# Minibinder mutations against a bacterial HNH nuclease domain-containing protein

Target sequence: MSNDRVTAEQRRLVIERAKGCCEYCVSQMDFATQSFSVEHILPRAKGGSSDLENLALACQGCNNHKFIKMEGLDPLTEQTVSLFHPRTQRWRNHFAWNDDYTIVIGTTPTGRATVNELYLNRAGVINLRRVLFASGEHPPSETLPKRDE

Starting binder sequence: NEEEEEDGFVDRAIQKALESGDPADIAKLKRILKGLKQALEYYKNNPDADTPEEIAVLERKIARIEKFLAEVEAQ

Predicted starting complex, target first:
């Protein structure tokens, strides 16, 4: 059974694994003005471990909105569903970008609920996406559709 | 604390460039610097987009990277 505290080495590995991006809104920590933290996907209060499989890099905005939640309302179907899980799901399977890459679109019930519950299109993140797209730093290739190989 | 904030944000990219000695890591820092300057310009022209404290974070990141690059070039 793992130690409940996230170690400095684990934090380093989580940041490297995420390539410095929030694993929900895709904000890049090198350019962001908000803090980033390693969050427990299943909160410790609900029995979540500090194993790497339960850790994600999250910006302050996404962490604050998610808090201890594991579910949210899908506004299209009006059903409560599980939020996106960065360790067991792939971002591109639940989200897409709009035409100018400033808006995250949920493409599944989980994707839509996550956009809604975590406010993935807050003005601050939209503004950063716009600037970084113009500079060639956004979006990360992992968030784009992939040709099957 | 300001000093803690600056160390936490810039430390990783600068540390990698120091450890590797690789010109590619210096080039990456220059790309980050360019992106930070573009973001700073956008936020200064759109004051509702970010707070003065958050703008100060960008300014500190820029200053830290510029100081490092100047030191590398001086050697």
């Amino acid at each position: 059974m793992s130690n409940d505290r996230v170690t400095a080495e684990q934090r380093r590995l989580v940041i490297e694994r995420a390539k410095g991006c929030c694993e929900y809104c895709v904000s890049q920590m090198d350019f962001a003005t908000q803090s980033f933290s390693v969050e427990h996907i299943l909160p410790r209060a609900k029995g979540g471990s500090s194993d790497l499989e339960n850790l994600a890099l999250a910006c302050q905005g996404c962490n604050n909105h998610k808090f201890i939640k594991m579910e949210g309302l899908d506004p299209l179907t009006e059903q409560t569903v599980s939020l996106f899980h960065p360790r067991t799901q792939r971002w591109r399977n639940h989200f897409a970008w709009n035409d100018d890459y400033t808006i995250v679109i949920g493409t599944t019930p989980t994707g839509r609920a996550t956009v809604n519950e975590l406010y993935l299109n807050r003005a601050g993140v939209i503004n950063l996406r716009r600037v970084l797209f113009a500079s060639g730093e956004h979006p990360p290739s992992e968030t784009l559709p992939k040709r099957d190989e | 604390n300001e000093e803690e904030e600056e160390d936490g944000f810039v430390d990783r990219a600068i540390q990698k460039a120091l450890e590797s000695g690789d010109p590619a890591d210096i080039a990456k820092l220059k790309r980050i610097l360019k992106g930070l300057k573009q973001a700073l310009e956008y936020y200064k022209n759109n004051p509702d987009a970010d707070t003065p404290e958050e703008i100060a974070v960008l300014e500190r990141k820029i200053a830290r990277i510029e100081k490092f690059l100047a030191e590398v070039e001086a050697q």

All structures and outcomes here were computed, not measured, and real binding may differ.

## Arginine 12 to aspartate

On a quick pass, arginine 12 to aspartate was predicted to help binding. In the binder's first helix, the arginine had only grazed target Arg11, Arg12 and Ile15. Aspartate formed a salt bridge with target Arg11, probably turning repulsion into attraction, and binder Lys28 paired with target Asp30. This mutant became the running best.

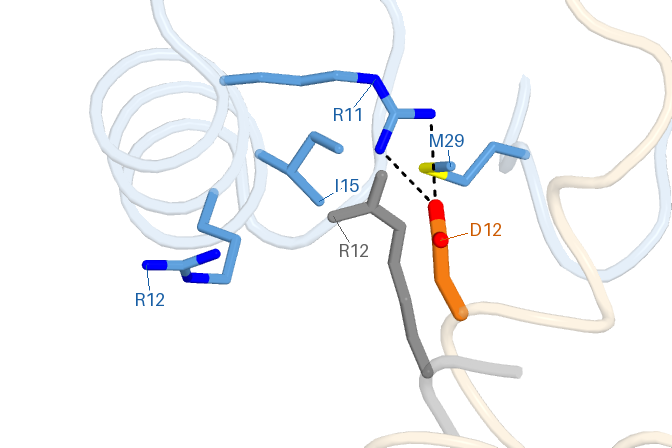
Arginine 12 to aspartate near target Arg11, Arg12 and Ile15, with the old side chain gray, the new one orange and the target blue. Dashes in these pictures mark polar contacts in a single prediction; only those that persist from model to model count as bonds in the text.

## Aspartate 7 to asparagine

Aspartate 7 to asparagine yielded a predicted binder equivalent to the running best. Neither side chain made lasting contact with the target from this first-helix position, and the mutation was not kept.

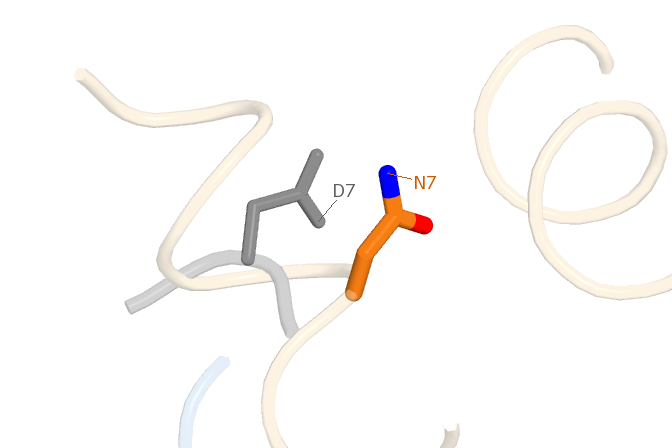
Aspartate 7 to asparagine, with the old binder overlaid on the new pose and no target residue close enough to show.

## Glutamate 5 to proline and isoleucine 32 to leucine

Together, glutamate 5 to proline and isoleucine 32 to leucine greatly worsened predicted binding. The mutant could not be placed reliably on the target and was dropped. Proline may have disturbed the first helix, or leucine may have fitted poorly where the second helix's Ile32 had rested against target Asp30 and Phe31.

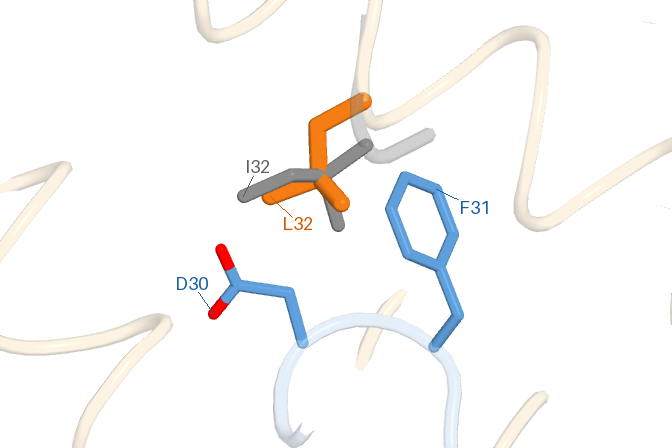
Isoleucine 32 to leucine beside target Asp30 and Phe31.

## Leucine 36 to isoleucine and glutamate 54 to aspartate

The mutant with leucine 36 to isoleucine and glutamate 54 to aspartate was expected to bind much as the running best did. Isoleucine preserved the nonpolar contact with target Phe31. In the third helix, aspartate stayed against target Thr33 and added a hydrogen bond to it. Neither was kept.

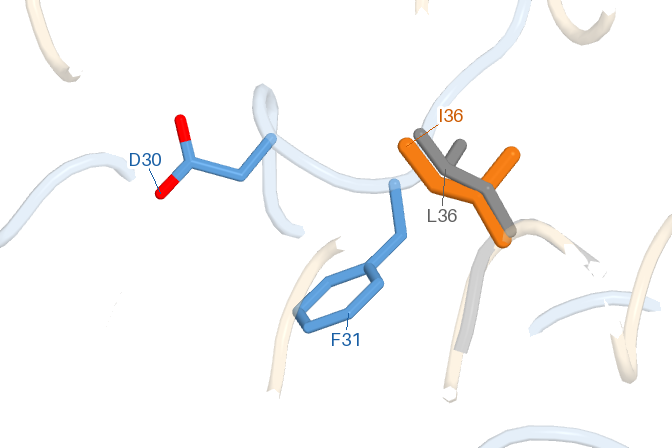
Leucine 36 to isoleucine beside target Asp30 and Phe31.

## Asparagine 1 to threonine

With asparagine 1 to threonine included, predicted binding tracked the running best closely. Neither residue at the binder's tip engaged the target. Some first-helix contacts disappeared, including the salt bridge to target Arg11, without evident cost. Asparagine was retained.

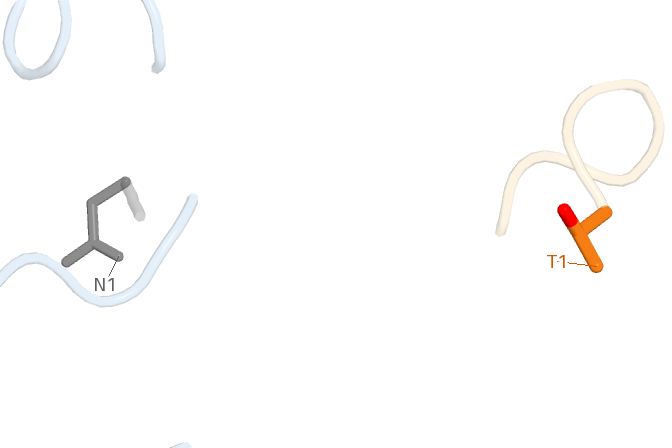
Asparagine 1 to threonine, with the old binder overlaid on the new pose and no target residue nearby.

## Aspartate 7 to asparagine and glycine 35 to valine

The predicted effect of aspartate 7 to asparagine with glycine 35 to valine was an improvement. Glycine had scarcely reached target Phe31, whereas valine settled against target Phe31, Ser135 and Glu137. Since Asn7 had been neutral alone and still made no steady contact, valine probably supplied the gain by filling space beside the aromatic ring. Both entered the running best.

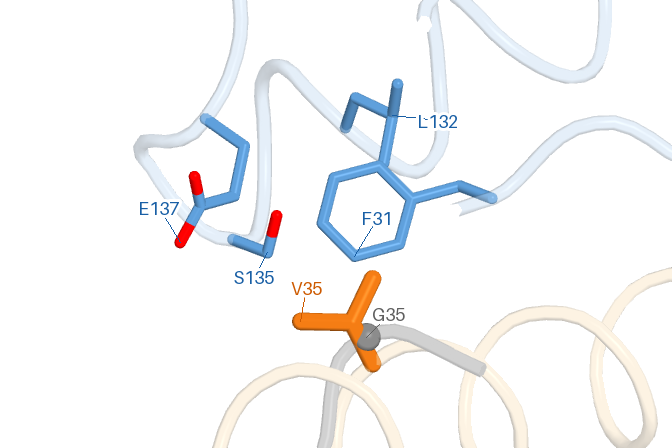
Glycine 35 to valine among target Phe31, Leu132, Ser135 and Glu137.

## Phenylalanine 9 to arginine, alanine 13 to leucine and alanine 49 to lysine

At first look, phenylalanine 9 to arginine, alanine 13 to leucine and alanine 49 to lysine seemed to help predicted binding. Phenylalanine had lain against target Met29 and Phe36. Arginine kept the Met29 contact and formed a salt bridge with target Asp30, which Leu13 also brushed. In the binder's loop, position 49 lost its backbone hydrogen bond to target Asn127. The new charge pair was a plausible cause, though it was not isolated, and all three were carried forward.

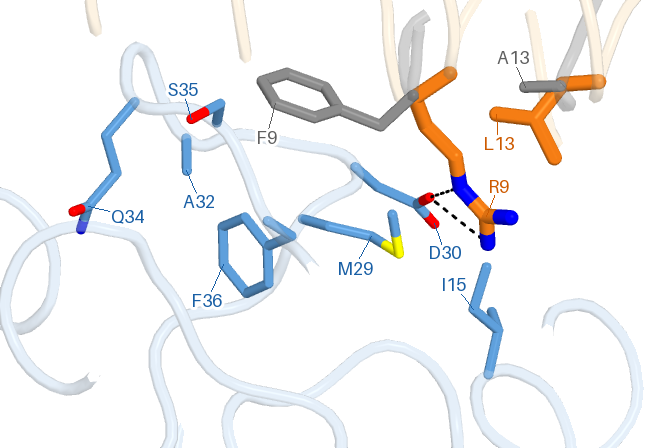
Phenylalanine 9 to arginine and alanine 13 to leucine near target Met29, Asp30 and Phe36.

## Aspartate 12 to glutamate and isoleucine 65 to leucine

Applied together, aspartate 12 to glutamate and isoleucine 65 to leucine yielded a tighter predicted binder. The longer acid kept the salt bridge with target Arg11, while position 65 remained off the interface. Binder Leu13 closed onto target Asp30 and binder Tyr43 onto target Asn127, although binder Glu54 eased away from target Thr33. A small shift in seating may have explained the gain. This became the running best.

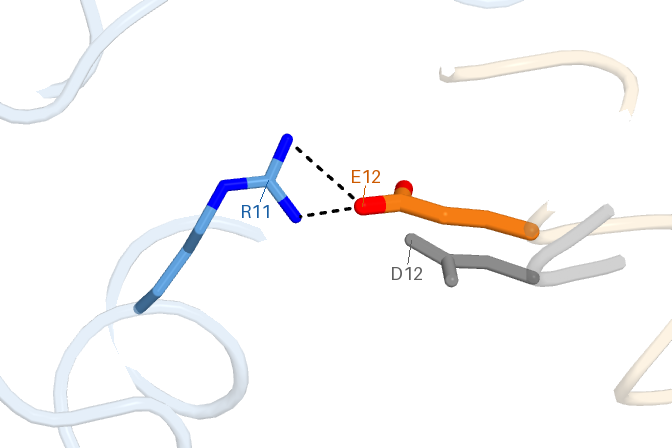
Aspartate 12 to glutamate beside target Arg11.

## Alanine 39 to leucine and valine 57 to alanine

Alanine 39 to leucine with valine 57 to alanine worsened modelled binding. Leucine reached from the second helix to target Asn127, Leu128 and Val131, where alanine had only grazed Val131. Ala57 still met target Thr33, but binder Lys61 lost its hydrogen bond to the backbone of target Ala32. Crowding at 39 or thinner packing at 57 could have been responsible, and both were dropped.

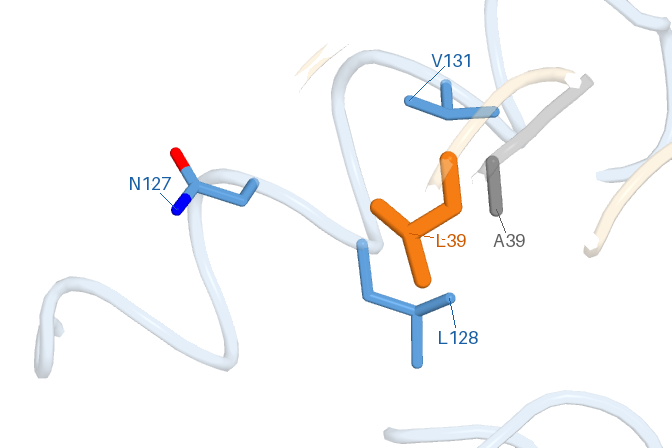
Alanine 39 to leucine facing target Asn127, Leu128 and Val131.

## Glutamate 12 to tryptophan and arginine 31 to tyrosine

The mutant with glutamate 12 to tryptophan and arginine 31 to tyrosine was expected to bind far less avidly than the running best. Tryptophan gave up the salt bridge to target Arg11 and found no replacement. Tyrosine leaned on target Phe31 and hydrogen-bonded to target Glu137, which arginine had only skimmed, but it removed a positive charge near that acid. Binder Leu13 also lost its hold on target Asp30. Neither mutation was kept.

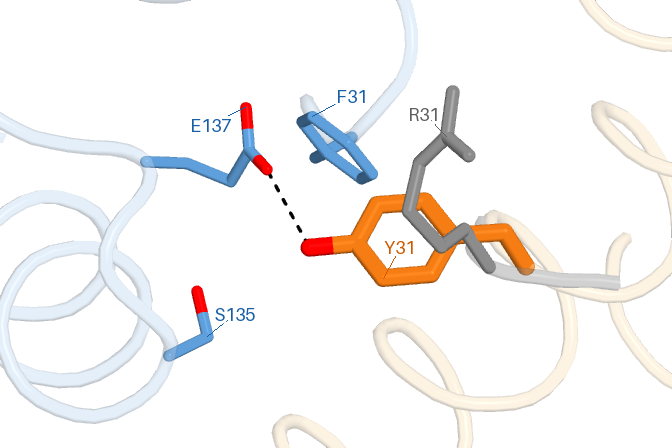
Arginine 31 to tyrosine near target Phe31, Ser135 and Glu137.

## Arginine 31 to tyrosine and valine 57 to tyrosine

With arginine 31 to tyrosine and valine 57 to tyrosine included, the binder was predicted to fall far short of the running best. Tyr31 hydrogen-bonded to target Ser135 and Glu137, and Tyr57 extended beyond target Thr33 to bond with the backbone of target Gln34. Binder Leu13 again slipped from target Asp30. The added contacts did not explain the decline; suspicion fell on Tyr31, shared with the previous mutant but never tested alone. Both were discarded.

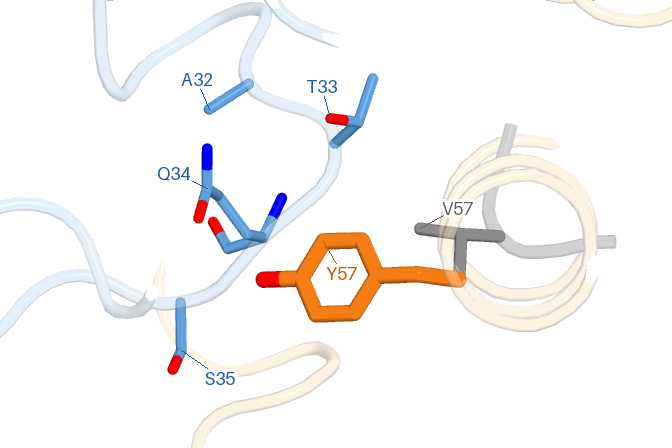
Valine 57 to tyrosine beside target Thr33 and Gln34.

## Leucine 36 to lysine and valine 57 to alanine

The computed effect of leucine 36 to lysine with valine 57 to alanine was a large reduction in binding. Lysine traded nonpolar contact with target Phe31 for a hydrogen bond to the backbone of target Asp30, and alanine hardly reached target Thr33. Binder Lys61 moved its backbone bond from target Ala32 to Thr33. Losing packing at neighboring target residues was the likely cost, and the pair was dropped.

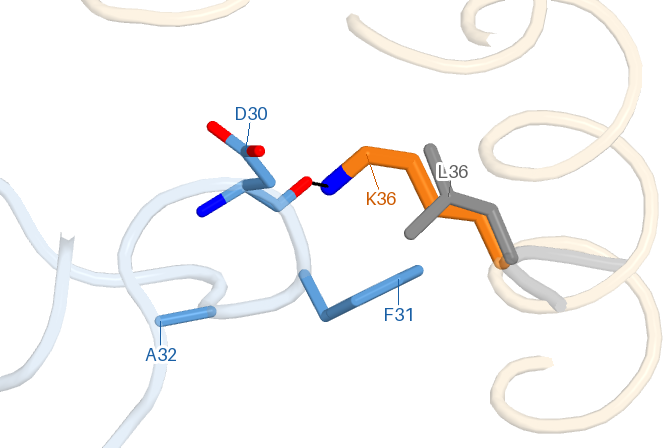
Leucine 36 to lysine near target Asp30, Phe31 and Ala32.

## Leucine 36 to lysine, alanine 39 to leucine and arginine 64 to histidine

A quick pass suggested that leucine 36 to lysine, alanine 39 to leucine and arginine 64 to histidine hurt predicted binding. Lysine bonded to the backbone of target Phe31 in place of leucine's packing. Leu39 met target Leu128 and Val131, and position 64 stayed clear of the target. New hydrogen bonds to target Asn127 and Thr33 apparently did not compensate, and none of the mutations was kept.

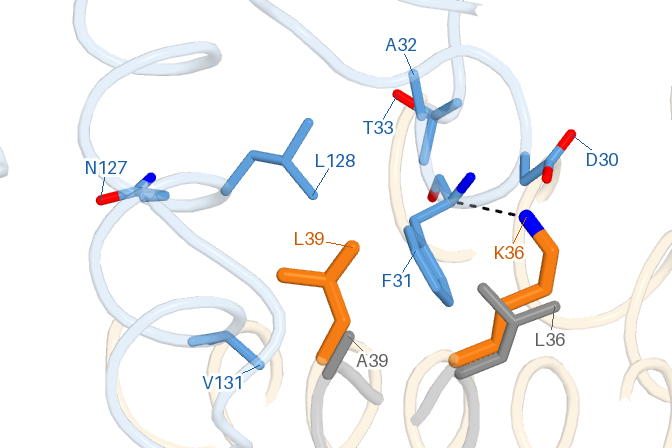
Alanine 39 to leucine and leucine 36 to lysine near target Phe31, Leu128 and Val131.

## Leucine 36 to lysine

Applied alone, leucine 36 to lysine yielded a looser predicted binder. Lysine made only glancing contact with target Asp30, Phe31 and Ala32. Given that isoleucine had been tolerated, this position appeared to need a nonpolar side chain against target Phe31. The steeper fall when lysine was paired with Ala57 suggested that binder Val57 mattered too. Leucine stayed.

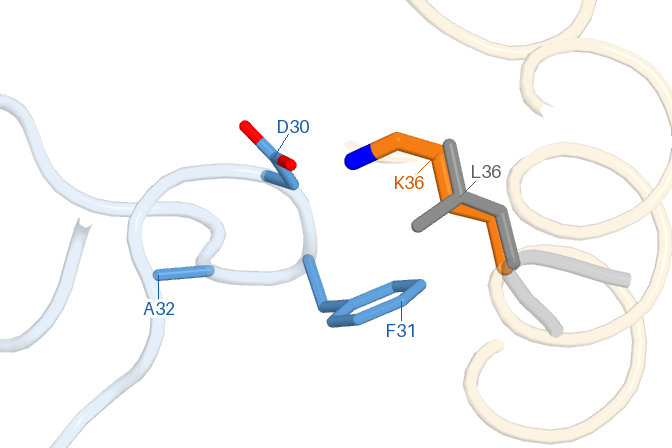
Leucine 36 to lysine alongside target Asp30, Phe31 and Ala32.

## Asparagine 7 to aspartate, arginine 9 to asparagine and valine 35 to glycine

Combining asparagine 7 to aspartate, arginine 9 to asparagine and valine 35 to glycine sharply worsened predicted binding. Position 7 remained out of contact. Asn9 offered target Asp30 a hydrogen bond in place of a salt bridge and left target Met29, while glycine gave up valine's close fit against target Phe31. Either loss could have contributed, and the mutant was set aside.

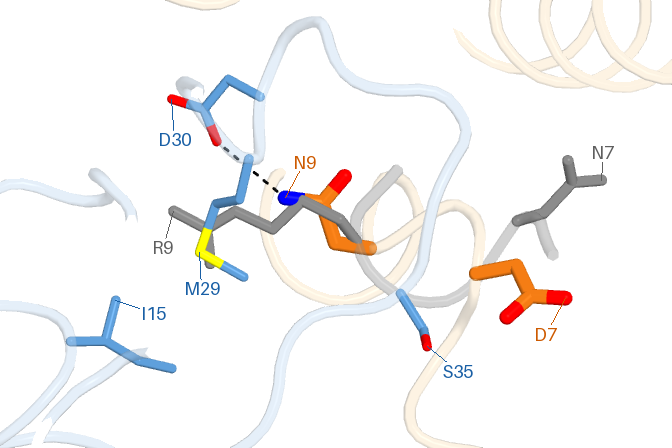
Arginine 9 to asparagine and asparagine 7 to aspartate, shown with target Met29 and Asp30.

## Glycine 8 to lysine and aspartate 48 to glutamate

The mutant with glycine 8 to lysine and aspartate 48 to glutamate was expected to bind about as well as the running best. Lysine touched target Arg11, bringing like charges together. Glutamate reached from the binder's loop to hydrogen-bond with target Asn127, which aspartate had only brushed. The effects may have cancelled, and neither mutation was kept.

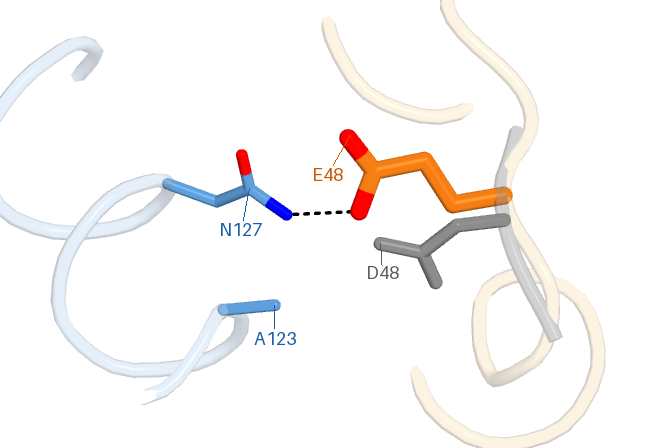
Aspartate 48 to glutamate near target Ala123 and Asn127.

## Leucine 13 to isoleucine, tyrosine 43 to methionine and glutamate 54 to phenylalanine

With leucine 13 to isoleucine, tyrosine 43 to methionine and glutamate 54 to phenylalanine, the binder was predicted to underperform the running best badly. Ile13 and Met43 preserved contact with target Asp30 and Asn127, respectively. Phe54 pressed against target Gly124 and Asn127, while binder Tyr42 lost its Asn127 contact and its hydrogen bond to target Arg130. The new ring may have displaced Tyr42, though no mutation was isolated. All three were dropped.

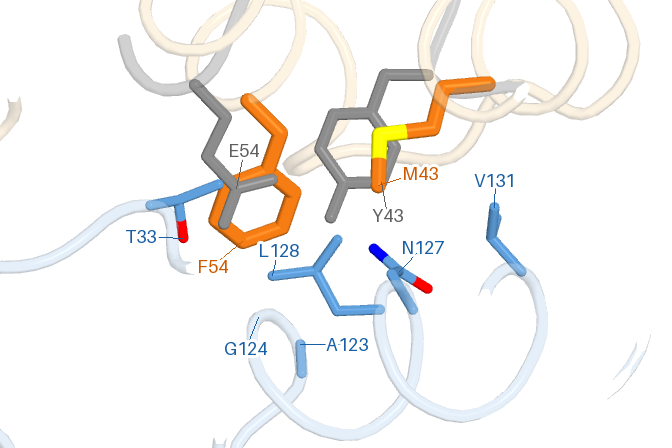
Tyrosine 43 to methionine and glutamate 54 to phenylalanine near target Gly124, Asn127 and Val131.

## The overall best and what the target wants

The overall best was the mutant that introduced Glu12 and Leu65, and it also carried Asn7, Arg9, Leu13, Val35 and Lys49. It had a confidently modelled interface and was predicted to bind far better than the starting design.

Final binder sequence: NEEEEENGRVDELIQKALESGDPADIAKLKRILKVLKQALEYYKNNPDKDTPEEIAVLERKIARLEKFLAEVEAQ

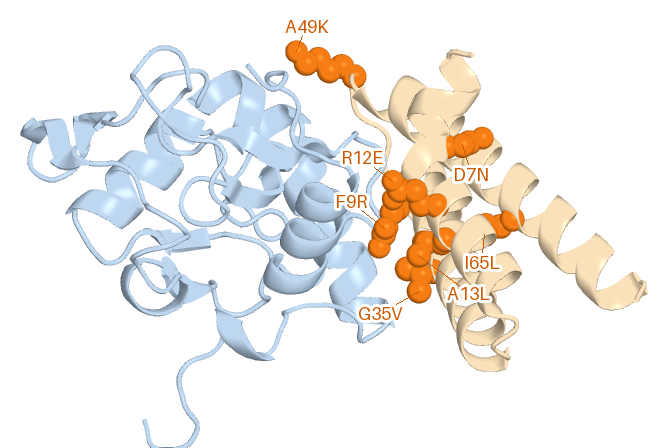
The final complex, with the target pale blue, the binder pale orange and side chains that differ from the start as orange spheres.

The predictions favored aliphatic side chains around target Phe31, supplied by binder Ile32, Val35 and Leu36. Beside this patch they favored complementary charges: an acid at binder position 12 for target Arg11, and binder Arg9 and Lys28 for target Asp30, with Leu13 resting alongside.

Binder Val57 and Leu58 covered target Thr33, and binder Lys61 bonded to the backbone of target Ala32. Binder Tyr42 and Tyr43 lay against the target helix bearing Asn127, with Tyr42 also reaching Arg130 and Val131.

The predictions argued against lysine at binder position 36 and, less directly, glycine at 35. Tyr31, Leu39, Phe54 and either Ala57 or Tyr57 appeared only in weaker combinations, so they remained suspects without individual proof. Extra contacts often accompanied poorer predicted binding, and the safer course was to preserve the nonpolar packing and the charge pairs around it.